Mutating an antibody Fv against a RelE/ParE family toxin

The target is a type II toxin-antitoxin system RelE/ParE family toxin from Flavobacteriaceae.

Target sequence: MSNYRISIEEDAKFDIAEGYDWYSKISEKVSDSFLVQIKKTIEYLEQDPFLFQLIYKNYRQVPVKKFPFVIIYKVETQSVKIYRVFPTKMDPSSKFKILRN

Starting Fv, numbered sequentially along each chain: VH: EVQLLESGGGLVQPGGSLRLSCAASGFTVSTYVMSWVRQAPGKGLEWVSSILPDGGSTYYADSVKGRFTISRDNSKNTLYLQMNSLRAEDTAVYYCARDVYRYPFDRNSDVVWGQGTTVTVSS VL: QAVLTQPASLSASPGASASLTCTLRSGINVGYRLIYWYQQKPGSPPQYLLRYATAGVKQQGSGVPSRFSGSKDASANAGILLISGLQSEDEADYYCMINYNSAWVFGGGTKLTVL

Backbone model:
Amino acid sequence: MSNYRISIEEDAKFDIAEGYDWYSKISEKVSDSFLVQIKKTIEYLEQDPFLFQLIYKNYRQVPVKKFPFVIIYKVETQSVKIYRVFPTKMDPSSKFKILRN
Amino acid sequence: EVQLLESGGGLVQPGGSLRLSCAASGFTVSTYVMSWVRQAPGKGLEWVSSILPDGGSTYYADSVKGRFTISRDNSKNTLYLQMNSLRAEDTAVYYCARDVYRYPFDRNSDVVWGQGTTVTVSS
Amino acid sequence: QAVLTQPASLSASPGASASLTCTLRSGINVGYRLIYWYQQKPGSPPQYLLRYATAGVKQQGSGVPSRFSGSKDASANAGILLISGLQSEDEADYYCMINYNSAWVFGGGTKLTVL
């Protein structure tokens, strides 16, 4: 079983849209590259979501190549649930507060 | 409450200079993307310039590049627009605006507009 | 070519709905792009209404009534501001905006008349 089903939570969709909108303040080339790297990172998670570090209560994070962002996710039975796409300069205590139920 | 108050507008001859100020209260200017937007009489909104919180990267509309400079003074919580080599087509109400984007990130931010200050460049 | 195009005017009756369109230039896909909307009454500064990308990706400005909402028409490459239950106070100029190539790029504005 090499492919996991991807589910992107509404907050993560919002994070991606805001990141895209932010990088459009630099250039369309940069904002488009951001989306490409997000897509590539999700493709890695489809194939092997366990390679990346546990951070809190079964949450994992994976860095987005070339951008100061991480994808926060959990692995469930044959699925990967993407919760957030955070800037890496966010204070760690704020990250954990946002991830709490 | 968040407030933005522009000042420094007035009547100036072509080729002259003005410095606009935008005093901010209720938030810290240096943590937000801040913008200047202008509106010529009877016309629509035109973006002029922005300054980012990332150490102060600046961006300008092509129509003002090389003539206008955006800056901020964190000790006074104030945004500035230095306008040089003014032309008749720069005549407008100039608005200060706070973008939704800040450091650290907060999804709940609104765009906030000031009251505007009028610049008239008499040809 | 303008990046964003809005009709110059639109008229609608009190109590009806108005759909204000904001069309992106060919080559710039409306896609999942956040589209910002502002209201401006005569003699006043603009006021932020909302921003919209999808049904799940939107933010209403503080104090903005829920009768203001965003949507998109992908086949027309356009953002839409929907105003339901029109009131006389909704008579104003309406501007759309996107972040594009380092700029806030505005549409030309639509003058909404409530008759």
């Amino acid at each position: 079983m090499s492919n996991y089903r991807i589910s992107i939570e509404e907050d993560a969709k919002f994070d991606i849209a805001e990141g895209y909108d932010w990088y459009s303040k630099i250039s369309e080339k940069v904002s488009d590259s951001f989306l490409v790297q997000i897509k590539k990172t999700i493709e890695y998670l489809e194939q092997d979501p366990f390679l990346f570090q546990l951070i809190y209560k079964n949450y994992r994070q994976v860095p987005v190549k070339k951008f100061p962002f991480v994808i926060i996710y959990k692995v469930e039975t044959q699925s990967v649930k993407i919760y957030r796409v955070f800037p890496t300069k966010m204070d760690p205590s704020s990250k954990f507060k946002i991830l709490r139920n | 409450e968040v407030q933005l108050l522009e000042s420094g507008g007035g009547l100036v001859q072509p080729g002259g200079s003005l410095r606009l100020s935008c005093a901010a209260s209720g938030f810290t200017v240096s943590t937000y993307v801040m913008s200047w937007v202008r509106q010529a009489p009877g016309k629509g909104l035109e973006w002029v310039s922005s300054i980012l919180p990332d150490g102060g990267s600046t961006y300008y509309a092509d129509s003002v590049k090389g003539r206008f400079t955006i800056s901020r003074d964190n000790s006074k919580n104030t945004l500035y627009l230095q306008m040089n080599s003014l032309r008749a087509e720069d005549t407008a109400v100039y608005y200060c605006a706070r973008d939704v984007y800040r450091y650290p990130f907060d999804r709940n931010s609104d765009v906030v507009w000031g009251q505007g200050t009028t610049v008239t460049v008499s040809s | 070519q303008a990046v964003l195009t809005q009709p110059a005017s639109l008229s609608a009756s009190p109590g009806a709905s108005a759909s204000l369109t904001c069309t992106l230039r060919s080559g710039i896909n409306v896609g999942y792009r956040l589209i910002y909307w502002y209201q401006q009454k005569p003699g006043s500064p603009p006021q932020y209404l909302l921003r919209y990308a999808t049904a799940g990706v939107k933010q209403q400005g503080s104090g903005v009534p829920s009768r203001f909402s965003g949507s998109k028409d992908a086949s027309a490459n356009a953002g839409i501001l929907l105003i339901s239950g029109l009131q006389s106070e909704d008579e104003a100029d309406y501007y759309c905006m996107i972040n594009y190539n380092s700029a806030w790029v505005f549409g030309g504005g639509t003058k909404l008349t409530v008759l």

All structures and binding outcomes here are predicted, not measured.

Candidate 1 changes light Y to R at position 36 and light S to T at position 102. It scores far below the starting template. Light Y36 hydrogen bonds to target D21, and light S102 to the backbone of target S24, K25 and I26. Arginine's length or threonine's branching may disturb these bonds, but the candidate cannot be placed reliably.

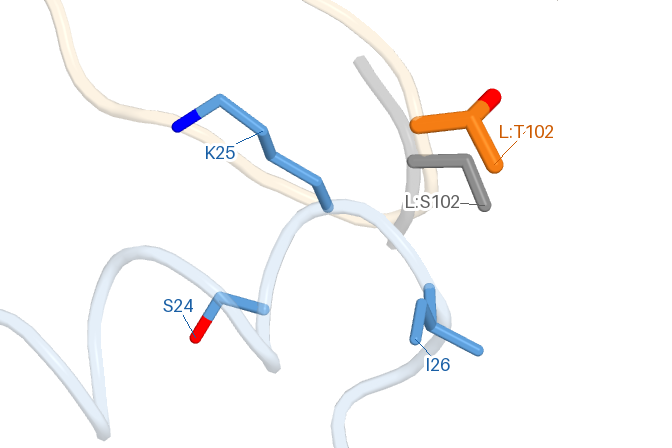
Light S to T at position 102 beside target S24, K25 and I26, with the old side chain gray, the new orange and the target residues blue. The close-ups each come from a single predicted structure, whose polar contacts are dashed; the text goes by what most predictions agree on, which may be fewer bonds.

Candidate 2 combines heavy L to V at position 52, light R to N at 33 and light S to D at 102. Predicted affinity decreases sharply, and no dependable complex emerges. In the template, heavy L52 rests against target W22, while light R33 engages target Y20 and pairs with E28. The shorter replacements may fall short, and the added net negative charge may suit this acidic helix poorly.

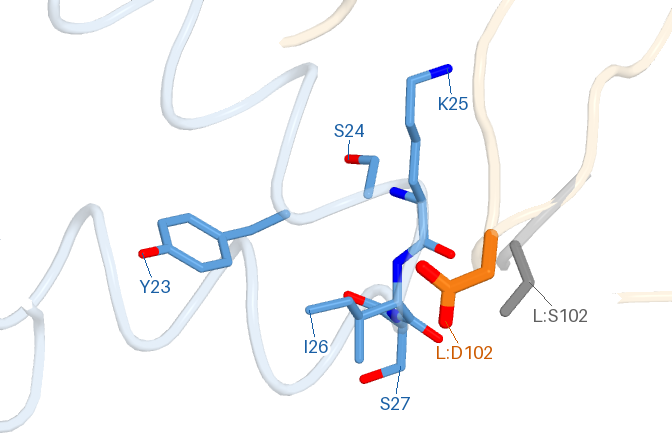
Light S to D at position 102, overlaid on the template pose near target S24, K25 and I26.

Candidate 3 carries heavy D to W at position 99, heavy R to K at 107 and light R to Y at 33. It ranks far worse, with its placement uncertain. Heavy D99 and light R33 had formed salt bridges with target K25 and E28, respectively, which neutral aromatics cannot supply. Lysine keeps the charge of heavy R107 but probably cannot span target D11, D15 and E18 as arginine does.

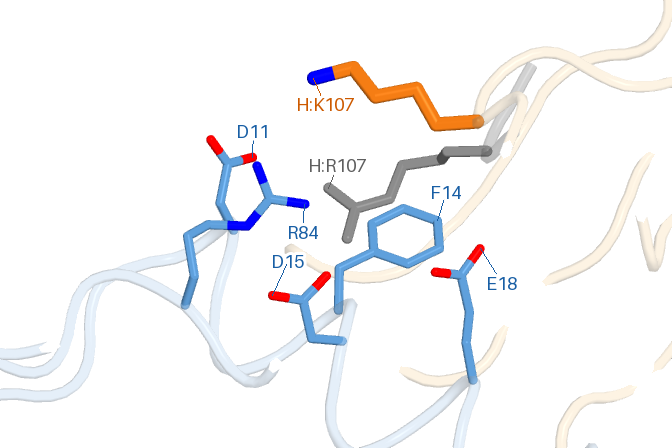
Heavy R to K at position 107, overlaid on the template pose among target D11, F14, D15 and E18.

Candidate 4 makes three light mutations: L to F at position 34, N to D at 99 and Y to L at 100. The set is predicted to be strongly deleterious. No trustworthy structure results, but the template suggests a cause: light N99 hydrogen bonds to target D21 and K25, and aspartate would face D21 with a like charge. Light L34's contacts with target E18 and D21, and light Y100's with target E28, may also change.

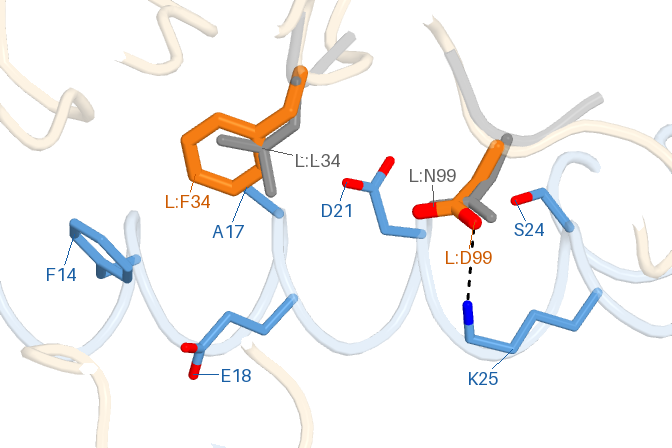
Light N to D at position 99 and L to F at 34, with target E18, D21 and K25.

Candidate 5 has heavy F to V at position 105, light L to I at 34 and light S to G at 102. It scores above the template and replaces it. Light I34 adds target A17 to the contacts with E18 and D21, which may help. Otherwise the contacts explain little: heavy V105 withdraws from target E18, light R51 loses its salt bridge there, and light G102 keeps only the backbone bond to target S24.

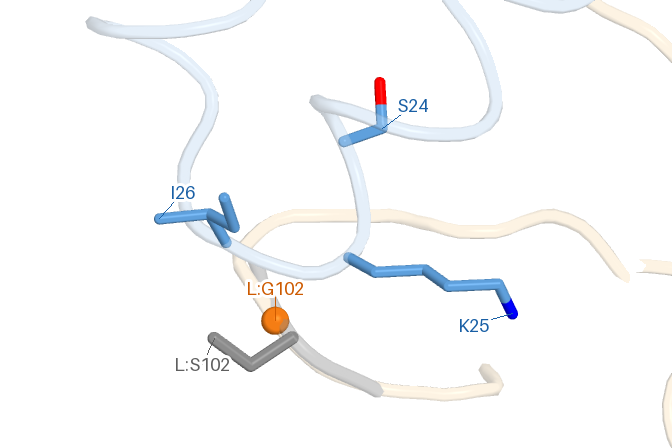
Light S to G at position 102, beside target S24, K25 and I26.

Candidate 6 changes light I to F at position 34 and light N to D at 101. Predicted affinity increases, and both mutations carry forward. Light F34 reaches target F14 while still covering A17, E18 and D21, and the salt bridge from light R51 to target E18 returns. Light D101 holds target S24 and E28 as asparagine did, so the ring's broader coverage is the likelier cause, though it is not isolated.

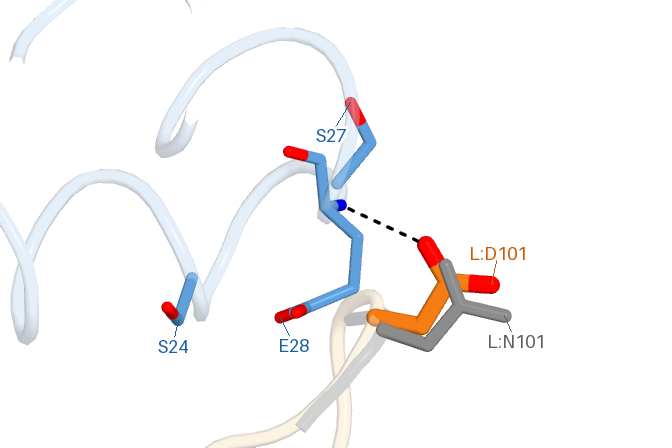
Light N to D at position 101, near target S24, S27 and E28.

Candidate 7 pairs heavy V to W at position 33 with light G to M at 102. This is predicted to weaken binding greatly. Heavy W33 keeps target W22 and adds K25. Light M102 lies against target K25 and I26, but its backbone bond shifts from S24 to K25, and light D101 loses contacts with target E28. The added bulk may push this light loop out of register.

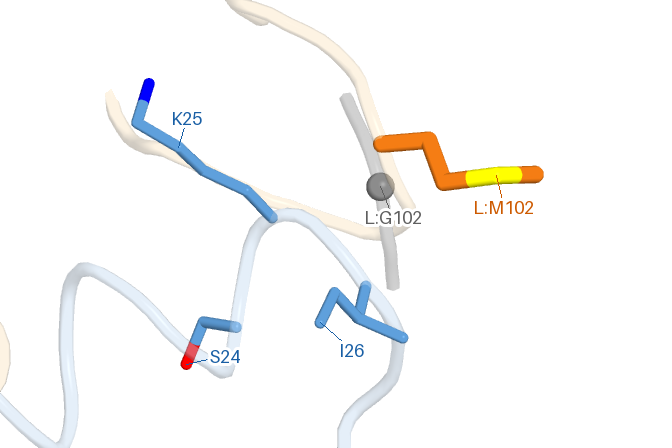
Light G to M at position 102, with target S24, K25 and I26.

Candidate 8 introduces heavy Y to H at position 101, light G to N at 56 and light Y to N at 100. It ranks worse than the template. Heavy H101 retains the hydrogen bond to target D21 but gives up E18. Light N100 only grazes target E28, where tyrosine had rested, and light position 56 stays peripheral. Reduced packing is a plausible cause.

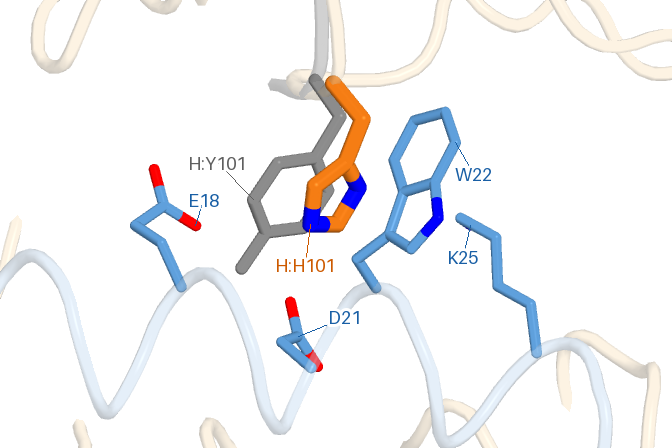
Heavy Y to H at position 101, among target E18, D21, W22 and K25.

Candidate 9 takes light V to E at position 57 and light G to W at 102. It scores far below the template and has no reliable binding geometry. Light V57 had touched target K13 and F14, where a carboxylate may be costly to bury. Tryptophan may also obstruct the close backbone approach of light position 102 to target S24.

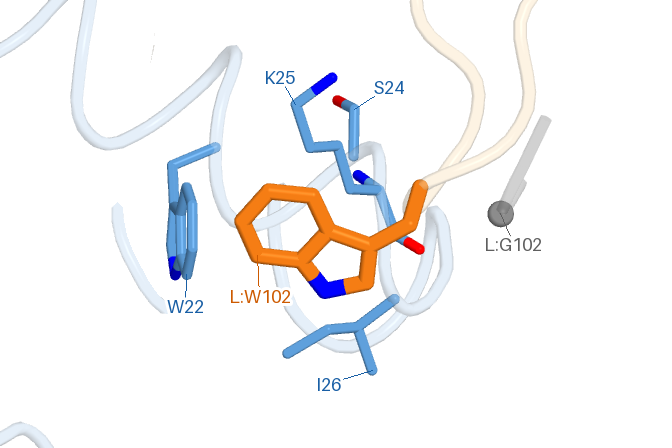
Light G to W at position 102, overlaid on the template pose near target S24, K25 and I26.

Candidate 10 changes light Y to F at position 36 and light D to L at 101. Predicted affinity decreases steeply, leaving the complex uncertain. Phenylalanine lacks the hydroxyl that light Y36 offers target D21, and leucine cannot reproduce the polar side-chain contact of light D101 with the target E28 backbone. Either loss could be responsible.

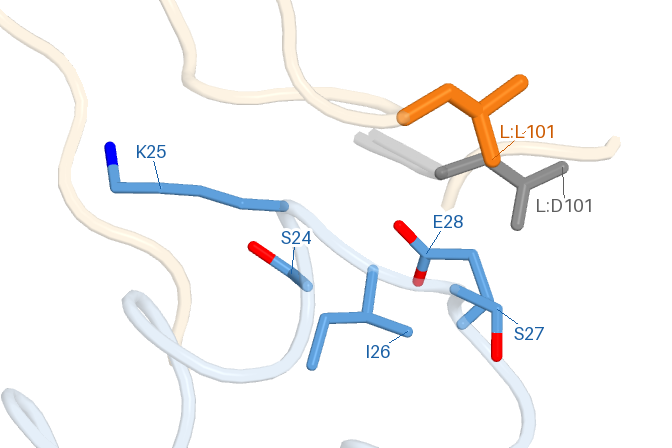
Light D to L at position 101, alongside target S24 through E28.

Candidate 11 combines heavy Y to D at position 103, light F to L at 34 and light N to D at 99. It is predicted to be highly deleterious, and its contacts cannot be assigned. The mutations remove the rings that meet target K89 and M90 (heavy Y103) and target F14 (light F34). As in candidate 4, light D99 may also repel target D21.

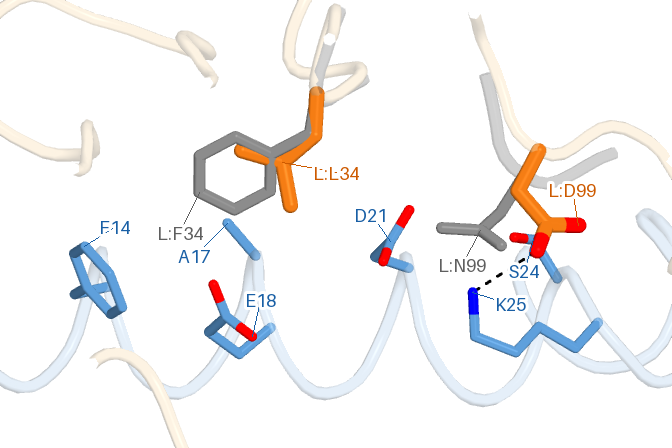
Light N to D at position 99 and F to L at 34, with target F14, D21 and K25.

Candidate 12 carries light F to I at position 34 and light R to Q at 51. It ranks far worse. The Fv adopts a different pose, with light I34 skimming target E10, K13 and F14, and the salt bridge from light position 51 to target E18 gone. Candidate 5 tolerates this isoleucine, which casts suspicion on glutamine. That candidate also lacks the bridge, so arginine's charge may matter beyond one pairing.

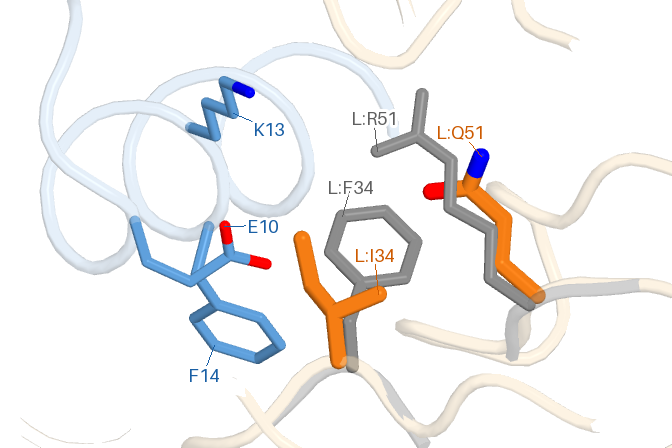
Light F to I at position 34 and R to Q at 51, with the template overlaid on the new pose near target E10, K13 and F14.

Candidate 13 changes light G to S at position 102 and light W to Q at 104. The pair is predicted to strengthen binding, and this becomes the template. Light S102 keeps the backbone bond to target S24 and adds contact with I26, while light position 104 only brushes target K25 before and after. Serine may fit more snugly, but the two effects are not separated.

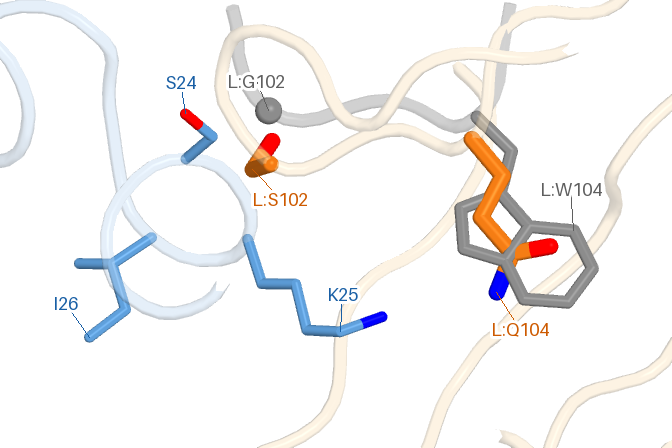
Light G to S at position 102 and W to Q at 104, beside target S24, K25 and I26.

Candidate 14 has heavy Y to F at position 103 and heavy V to F at 105. It is predicted to be neutral, so the template stays. Heavy position 103 loses contact with target F96, while heavy F105 settles against target W22 and P87, where valine had only skirted E18. The changes may cancel, or both may matter little.

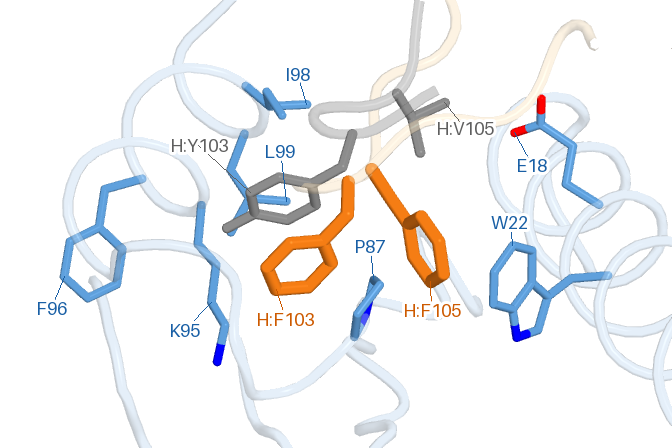
Heavy Y to F at position 103 and V to F at 105, with target W22, P87 and F96.

Candidate 15 makes heavy D to V at position 54 and heavy Y to N at 101. It scores about level with the template and is not kept. Heavy position 54 releases target K97, and heavy N101 gives up tyrosine's packing and its bond to target D21. Heavy R102, P104 and V105 gain contacts with target W22, P87 and I98, respectively, so the loop may compensate.

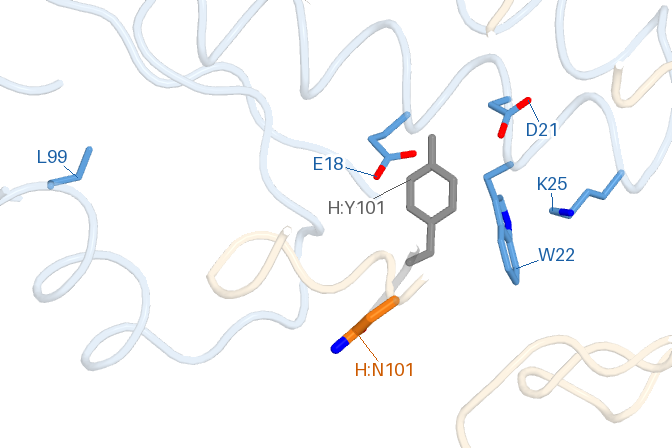
Heavy Y to N at position 101, among target E18, D21, W22 and K25.

Candidate 16 changes light S to E at position 102 and light Q to D at 104. Predicted affinity decreases by a wide margin. Light E102 preserves serine's contacts and light D104 gains a salt bridge to target K25, although light D101 loses a hydrogen bond to target E28. These contacts hardly explain so large a drop; crowding acids near an acidic surface may contribute.

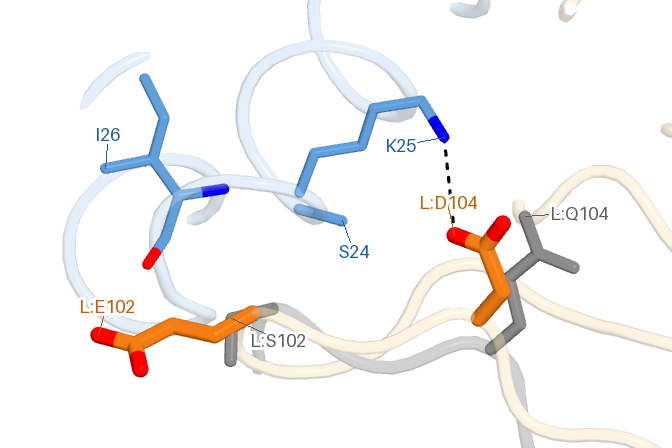
Light S to E at position 102 and Q to D at 104, near target S24, K25 and I26.

The best design is candidate 13, which ranks far better than the start. It carries heavy F to V at position 105 and light L to F at 34, N to D at 101 and W to Q at 104, with light position 102 back at serine.

Final Fv: VH: EVQLLESGGGLVQPGGSLRLSCAASGFTVSTYVMSWVRQAPGKGLEWVSSILPDGGSTYYADSVKGRFTISRDNSKNTLYLQMNSLRAEDTAVYYCARDVYRYPVDRNSDVVWGQGTTVTVSS VL: QAVLTQPASLSASPGASASLTCTLRSGINVGYRFIYWYQQKPGSPPQYLLRYATAGVKQQGSGVPSRFSGSKDASANAGILLISGLQSEDEADYYCMINYDSAQVFGGGTKLTVL

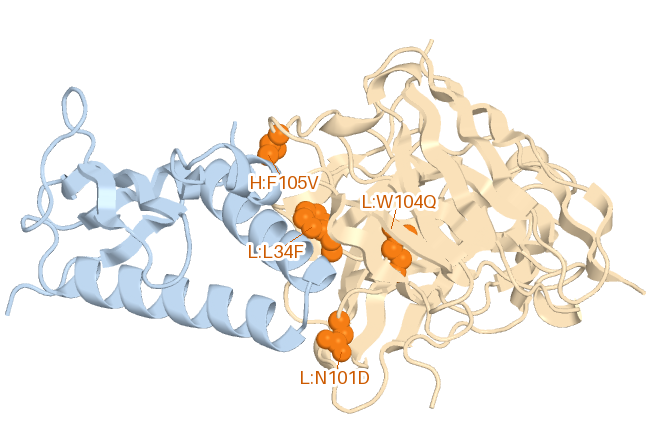
The whole final complex, with the target pale blue, the binder pale orange and side chains that differ from the start as orange spheres.

The predictions favor a binder that matches the charges along the target helix: heavy R107 at target D11, D15 and E18, light R51 at target E18, heavy D99 at target K25 and light R33 at target E28. They favor neutral hydrogen bond donors, light Y36 and N99, at target D21. Nonpolar cover comes from an aromatic at light 34 over target F14 and A17, light V57 beside target F14, and heavy V33 and L52 on target W22. Light D101 and a small residue at light 102 hold the target backbone around S24. Heavy 101, 103 and 105 appear more adaptable, despite the broad contacts of heavy Y101.

The predictions disfavor removing those arginines or the light Y36 hydroxyl, adding bulk at light 102, and placing acids at light 57, 99, 102 or 104. Because every candidate changes several residues, each single-position preference remains an inference.